# Side-chain replacements in a minibinder against a Bacteroidota stress responsive protein

The target is a stress responsive protein from Bacteroidota, or possibly one domain of it.

Target sequence: MIRHIVMFKLKQEYSAEEKAKYAAEIKEKLVMLPAKIPVIKKYEVGLDVLQTDRSYDIVLIAEFEDIKALDKYTVHPDHQEAVVLIRKHRNEIAVLDYKF

Starting binder, 86 residues: HRFFEGMSDEEIDEIIRDLERRIFELYQKMLRFIEELEENGDGDSRRAQERYLRIRPRIYYIIDRYEDLIDELERFLDRRRRRRHR

Computed backbone of the complex, before any changes:
């Protein structure tokens, strides 16, 4: 099994209202993916609640059977639509993939 | 000191779109390798799997370089737009 963890920090110039709007829009786009992408085994999207200087804004946690399954997710057209939306609003991204 | 300072915003946007198209084409190449593995899933998967594992890091390396350049270009556009609106 592969656990895929991604965190996004939204653009620093966004107001708190803009961050909330765009984070919700990104979450809606992401949570639709499991119904469209069968290789996703577990999938969670969370929005940060503390909003400290060290906080990221959005987290994605997903599980895949293996690296091939993760790659099928990565290249999927619906995932790519989400990537375009995220890139428009994010300032930073952090990624971790591990076997368990 | 940037070699793209002499470009218009529209020219820079065009480069970003071209980089996005190149990333999409590399993803399509990855999809074809995955389809090859699935078509050959019975007896020849070892050779197809070895090729996939060899190629995968090279393709993602290129994608990551294109993503880094897109991020740099978008930051440049953001800074230039802020200077105009001061």
């Amino acid at each position: 099994m592969i656990r895929h963890i991604v965190m996004f920090k939204l653009k620093q110039e966004y107001s708190a209202e803009e961050k909330a709007k765009y984070a919700a829009e990104i979450k809606e786009k992401l949570v639709m993916l499991p119904a469209k992408i069968p290789v996703i085994k577990k999938y969670e999207v969370g929005l940060d609640v503390l909003q400290t200087d060290r906080s990221y804004d959005i987290v994605l946690i997903a599980e895949f059977e293996d690296i091939k399954a993760l790659d099928k997710y990565t290249v999927h057209p619906d995932h790519q639509e989400a990537v375009v939306l995220i890139r428009k609003h994010r300032n930073e991204i952090a990624v971790l993939d591990y076997k368990f | 000191h940037r070699f793209f300072e002499g470009m218009s915003d529209e020219e820079i946007d065009e480069i970003i779109r071209d980089l996005e198209r190149r990333i999409f084409e590399l993803y399509q190449k990855m999809l074809r390798f995955i389809e090859e593995l699935e078509e050959n899933g019975d007896g020849d998967s070892r050779r197809a799997q070895e090729r996939y594992l060899r190629i995968r890091p090279r393709i993602y390396y290129i994608i990551d370089r294109y993503e880094d350049l897109i991020d740099e270009l978008e930051r440049f556009l953001d800074r230039r737009r802020r200077r105009r609106h001061r």

The site is mostly helical. At one end, target D71 lies among I67, K68 and K72. The middle offers target T74, V75, P77, Q80 and V84. At the other end, target R87, K88 and R90 form a positive patch, with K11 and E13 on a nearby loop. The binder lays two helices across this surface.

Every structure, contact and effect on binding described here is computed, not measured. Each trial alters the parent sequence, meaning the best design so far, and its replacements are kept only if predicted affinity rises.

## Trial 1: D64N

Binder D64, on helix 2, has no lasting contact with the target. Predicted affinity is essentially unchanged. Asparagine makes no contact either, so this charge seems to matter little.

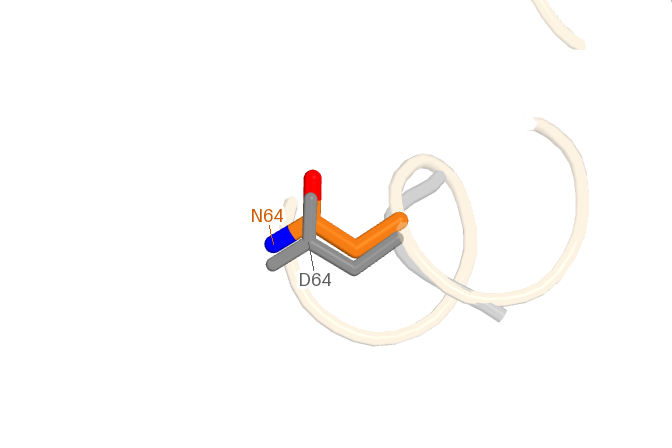
Binder D64N, old side chain gray and new orange; target residues, blue in close-ups, are too distant to appear here. Only one of the repeated predictions is pictured each time, with dashes for its possible hydrogen bonds; some don't hold up in repeat predictions, and the text doesn't count them.

## Trial 2: E38D

On helix 1, binder E38 forms a salt bridge with target K72. Shortening it leaves predicted affinity about level. Aspartate pairs with both target K68 and K72, so an added salt bridge need not bring a gain.

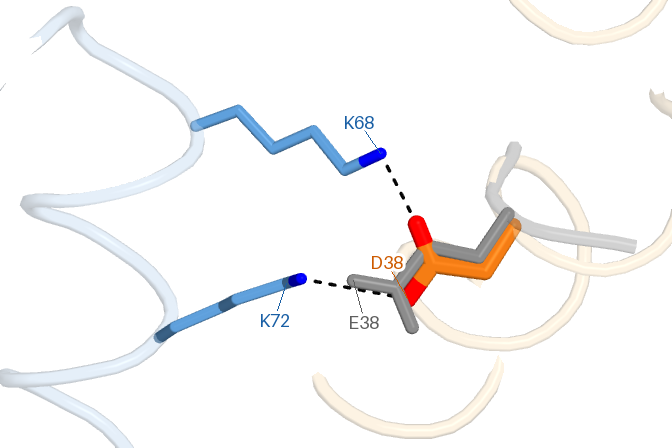
Binder E38D with target K68 and K72.

## Trial 3: E67G

Binder E67, on helix 2, pairs with target R87. Predicted affinity rises, and E67G enters the parent sequence.

Target R87 now hydrogen-bonds to the glycine backbone, rests against binder I70 and pairs with binder D71, giving up its bridge to binder E20. Glycine usually destabilizes a helix, but here it may make room for the arginine to settle closer.

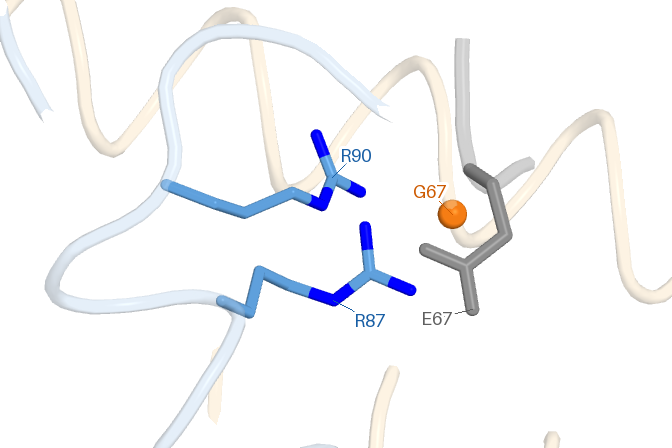
Binder E67G with target R87 and R90.

## Trial 4: E50A

Binder E50 sits on helix 2 without engaging the target. With alanine, predicted affinity holds steady. The position stays out of contact, and a new contact between binder F24 and target Q80 brings no evident benefit.

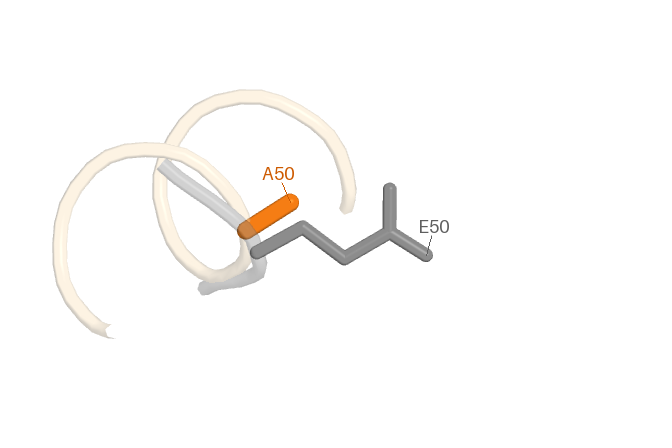
Binder E50A, with no target residue near enough to draw.

## Trial 5: M30F

Binder M30, on helix 1, only grazes target D71 and V75. Predicted affinity rises with phenylalanine, which is kept.

The ring lies against target D71, which binder I34 stops touching. Binder F24 also meets target Q80, and binder Q28 hydrogen-bonds to the backbone of target V75. A broad, rigid ring probably fills this space better than flexible methionine.

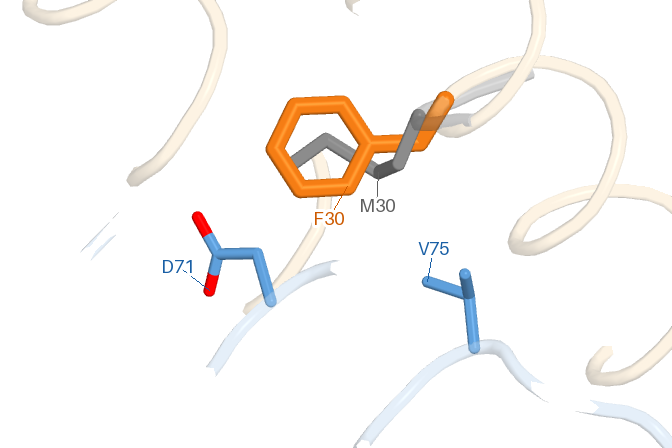
Binder M30F with target D71 and V75.

## Trial 6: F24L/Y52L/E74W/R82M

Binder F24, on helix 1, rests on target P77 and Q80. On helix 2, binder Y52 leans on target K68 and hydrogen-bonds to target D71, while binder E74 and R82 brush target K88 and E13, respectively. Predicted affinity falls.

Binder W74 settles against target K88, but binder L24 and M82 have no steady partners, and binder L52 cannot make the hydrogen bond. The losses probably outweigh the gains, though no single replacement can be blamed.

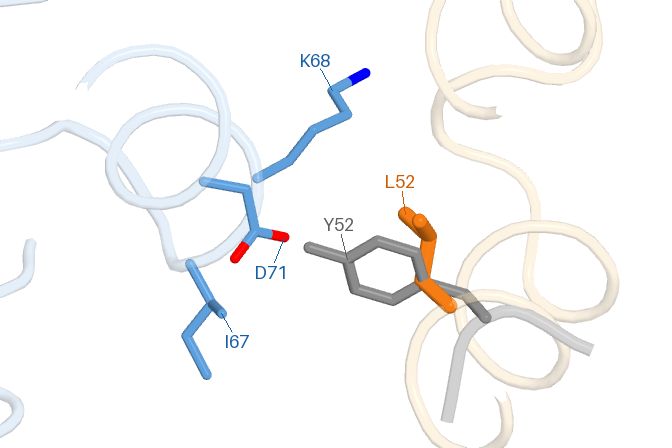
Binder Y52L with target I67, K68 and D71.

## Trial 7: D71E

The binder has its own D71, on helix 2, which bridges target R87 and R90. When it is lengthened by one carbon, predicted affinity falls.

Glutamate holds only target R90, and the backbone hydrogen bond from binder G67 to target R87 disappears. Since the charge is the same, the placement of the carboxylate is the likely cause.

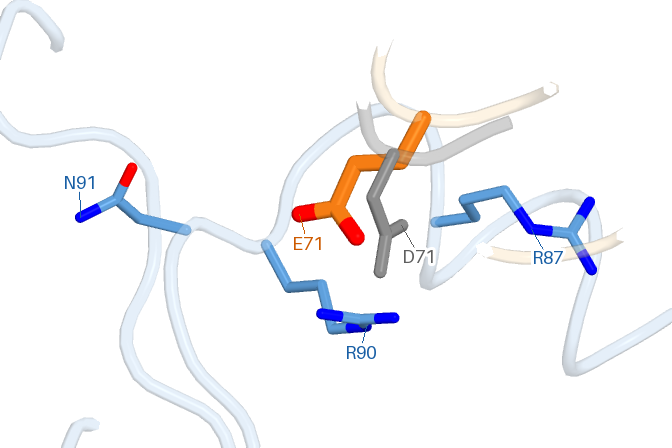
Binder D71E with target R87, R90 and N91.

## Trial 8: Y27I

Binder Y27, on helix 1, covers target T74, V75 and Q80. Predicted affinity falls sharply.

Isoleucine still reaches target V75 and Q80 but misses T74. Binder F24 also loses target P77 and Q80, and binder E20 loses target V84. The long aromatic side chain appears to seat this whole stretch of helix.

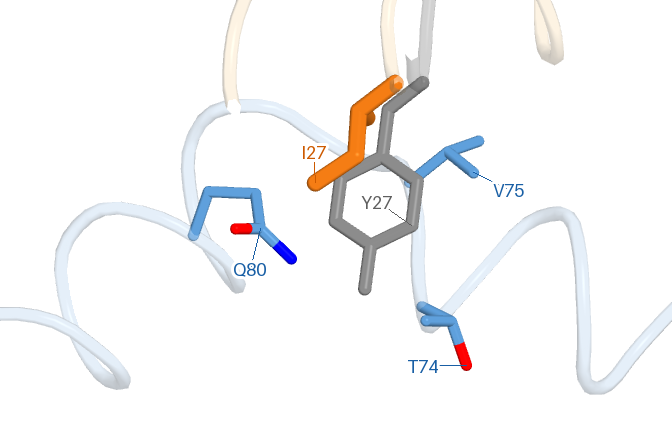
Binder Y27I with target T74, V75 and Q80.

## Trial 9: Y52F

Binder Y52 lies against target K68 and donates a hydrogen bond to target D71. Phenylalanine removes only the hydroxyl, and predicted affinity falls.

The ring now just skims target D71 and leaves target K68. The hydrogen bond probably holds the ring in place, which also fits the weak contact made by leucine in trial 6.

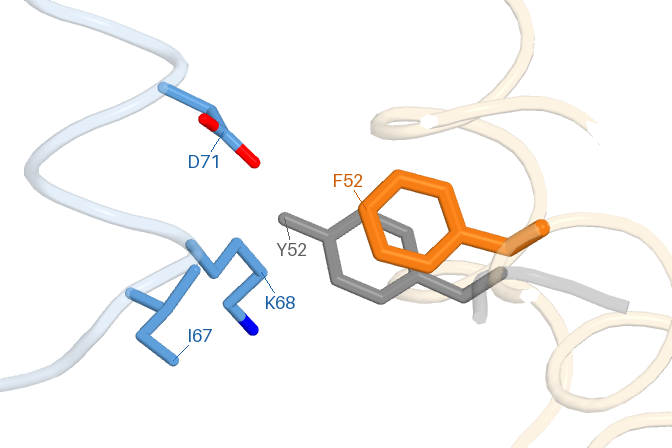
Binder Y52F with target I67, K68 and D71.

## Trial 10: F24I

The ring of binder F24 contacts target P77 and Q80. With isoleucine, predicted affinity falls.

Like leucine earlier, it finds no steady contact, and binder Q28 loses its hydrogen bond to target V75. Aromatic faces sit well against proline, and the smaller aliphatic side chains probably cannot span the gap.

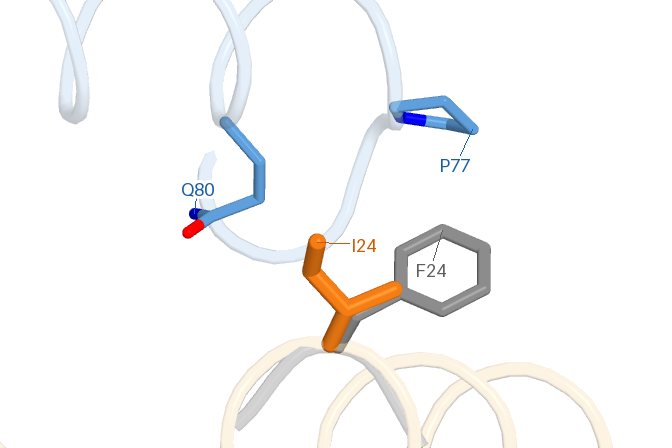
Binder F24I with target P77 and Q80.

## Trial 11: D71Q

Binder D71, paired with target R87 and R90, becomes a neutral amide. Predicted affinity falls.

Both salt bridges give way to a hydrogen bond with the backbone of target R90. Binder R75 gains a hydrogen bond to target N91, but helix 1 sheds contacts. Together with trial 7, this suggests that both charge and short length matter.

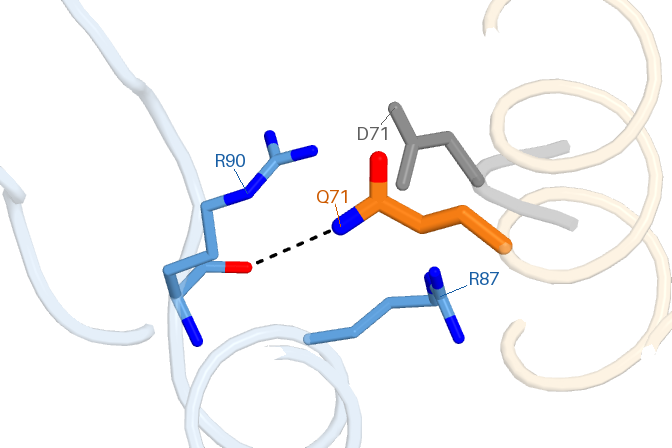
Binder D71Q with target R87 and R90.

## Trial 12: E74Y

Binder E74 makes only glancing contact with target K88. Predicted affinity rises, so tyrosine joins the parent sequence.

Its ring lies along target R87 and K88, although binder F24 loses target Q80. Arginine and lysine have long hydrocarbon stems, which probably give a ring a good resting surface. Tryptophan also reached target K88 in trial 6, where other replacements may have masked a benefit.

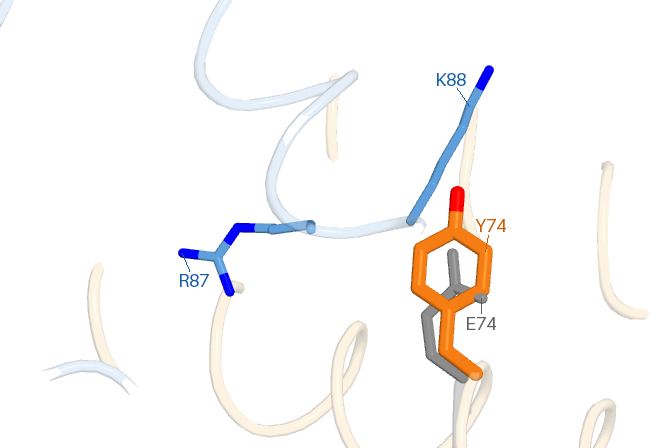
Binder E74Y with target R87 and K88.

## Trial 13: I34L

Binder I34, on helix 1, touches target K68. Predicted affinity hardly moves. Leucine only brushes target D71, and binder R56 loses target I67, suggesting some tolerance at this end of the site.

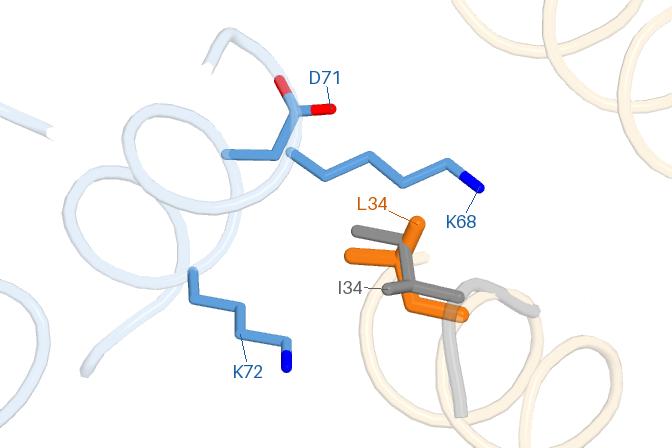
Binder I34L with target K68, D71 and K72.

## Trial 14: F24Y/D71E/Y74K/R82Q

Binder F24 touches target P77, and binder D71 bridges target R87 and R90. Binder Y74 lies along target R87 and K88, and binder R82 pairs with target E13. Predicted affinity falls steeply.

Binder Y24, K74 and Q82 make no lasting contacts, and binder E71 scarcely reaches the arginines. D71E was unfavorable alone, and the positive patch may repel the new lysine, but their shares cannot be separated from the rest.

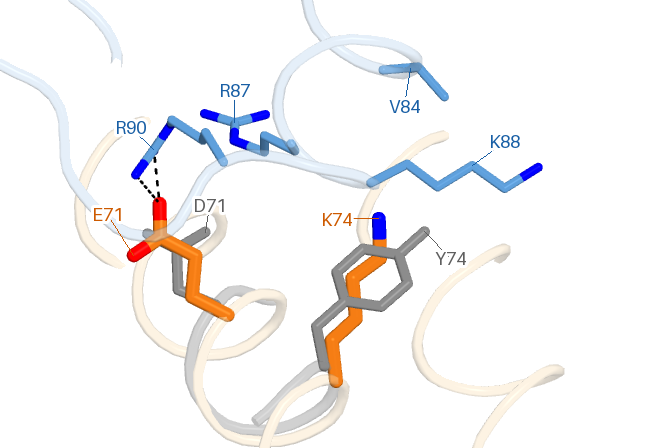
Binder D71E/Y74K with target V84, R87, K88 and R90.

## Trial 15: R56K

Binder R56, on helix 2, lies against target I67 and D71 and forms a salt bridge with the latter. Predicted affinity falls with lysine.

The bridge survives, but the contact with target I67 goes, and binder Y60 no longer presses against target D71. Arginine's broad, flat tip may organize this cluster better than a small amine.

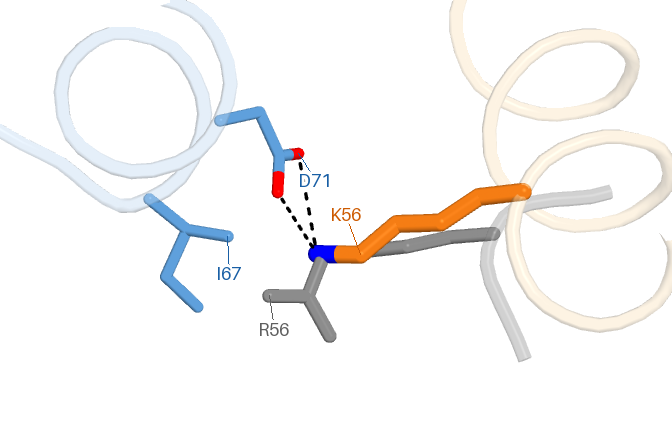
Binder R56K with target I67 and D71.

## Trial 16: S45G

Binder S45 lies in the loop between the helices, with no steady target partner. There is no appreciable change in predicted affinity. Glycine is equally unengaged, and binder F24 regains target Q80 without apparent effect.

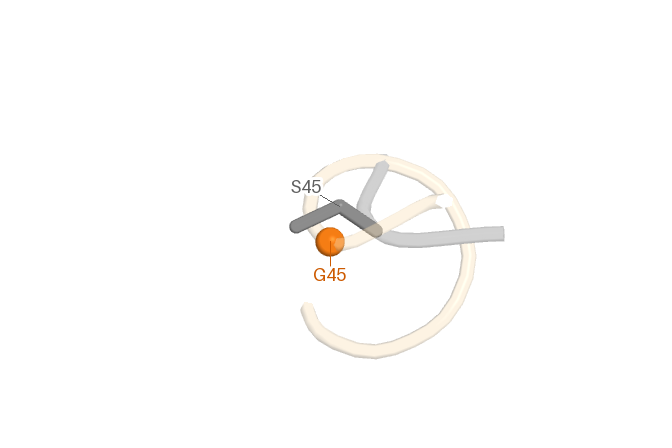
Binder S45G, with no target residue near enough to draw.

## Trial 17: F4Y/I34L/R46P/I63G

Binder I34 touches target K68, while binder F4, in a loop, and R46 and I63, on helix 2, have no steady target contacts. Predicted affinity rises, and all four replacements are carried forward.

Binder L34 rests on target D71 and K72, and the other three remain out of contact. Binder F24 gains target Q80 and E81, and binder Q28 trades its hydrogen bond for contact with target P77. Binder Y27 loses target T74, and binder R56 loses target I67. Helix 1 may have settled differently, but I34L alone was neutral, and the contacts do not reveal which replacement helps.

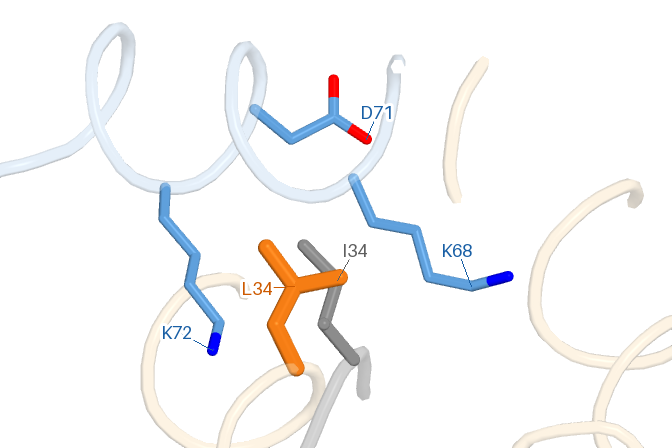
Binder I34L with target K68, D71 and K72.

## Trial 18: Y27R/F30L/L34N/D71W

Binder Y27 covers target V75 and Q80, binder F30 and L34 meet target D71, and the leucine also touches target K72. Binder D71 holds target R87 and R90. Predicted affinity falls a long way.

The binder shifts on the target. Binder R27 pairs with target D78 and E81, binder L30 moves to target P77, and binder N34 keeps only target K72. Binder W71 lies on target V84, R87 and K88, while binder F24 loses target P77 and Q80. Changing several anchors together probably undoes the original fit, and the new contacts do not compensate.

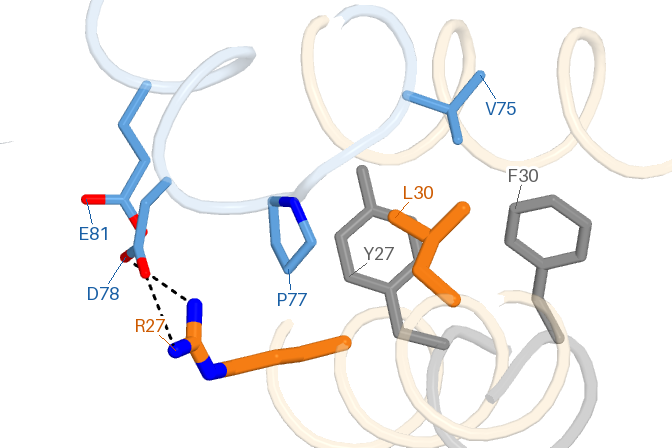
Binder Y27R/F30L, with the old binder laid onto the new pose, beside target V75, P77, D78 and E81.

## Trial 19: Q28G

Binder Q28, on helix 1, touches target P77. Predicted affinity stays about the same, so glutamine remains. Glycine loses the contact, but binder F30 gains target V75 and binder L31 gains target H76, perhaps offsetting the loss.

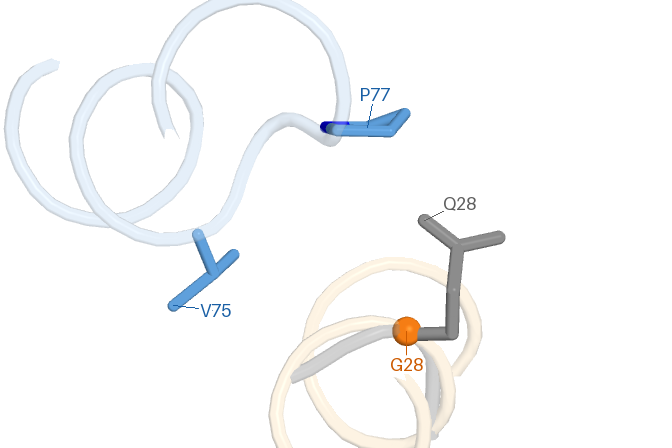
Binder Q28G with target V75 and P77.

## The final design

The best design comes from trial 17 and carries F4Y/M30F/I34L/R46P/I63G/E67G/E74Y. Its predicted affinity is far above that of the starting binder, and its interface is modelled with confidence.

Final sequence: HRFYEGMSDEEIDEIIRDLERRIFELYQKFLRFLEELEENGDGDSPRAQERYLRIRPRIYYIGDRYGDLIDELYRFLDRRRRRRHR

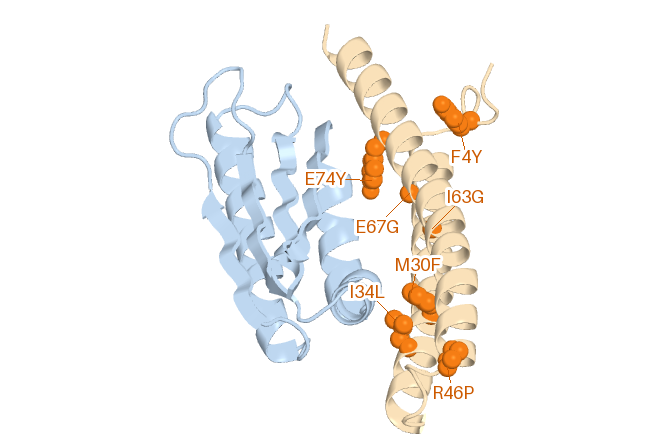
The final complex, target pale blue and binder pale orange, with side chains that differ from the start as orange spheres.

## What this target wants from a binder

On binder helix 1, the predictions favor aromatic rings: F24 over target P77 and Q80, Y27 over target V75 and Q80, and F30 against target D71. From helix 2, they favor surrounding that same target aspartate with the hydroxyl of binder Y52 and the charged tip of binder R56. Binder Y60 also hydrogen-bonds there, though it is never varied.

At the target's positive patch, they favor a short acid at binder position 71, tyrosine at 74 and glycine at 67. Binder positions 28, 34, 38, 45, 50 and 64 tolerate the single replacements tried.

The predictions argue against swapping the rings at binder positions 24 and 27 for smaller aliphatic side chains, or neutralizing binder D71. They also disfavor the seemingly conservative Y52F, R56K and D71E, probably because these polar contacts depend on exact shape and reach.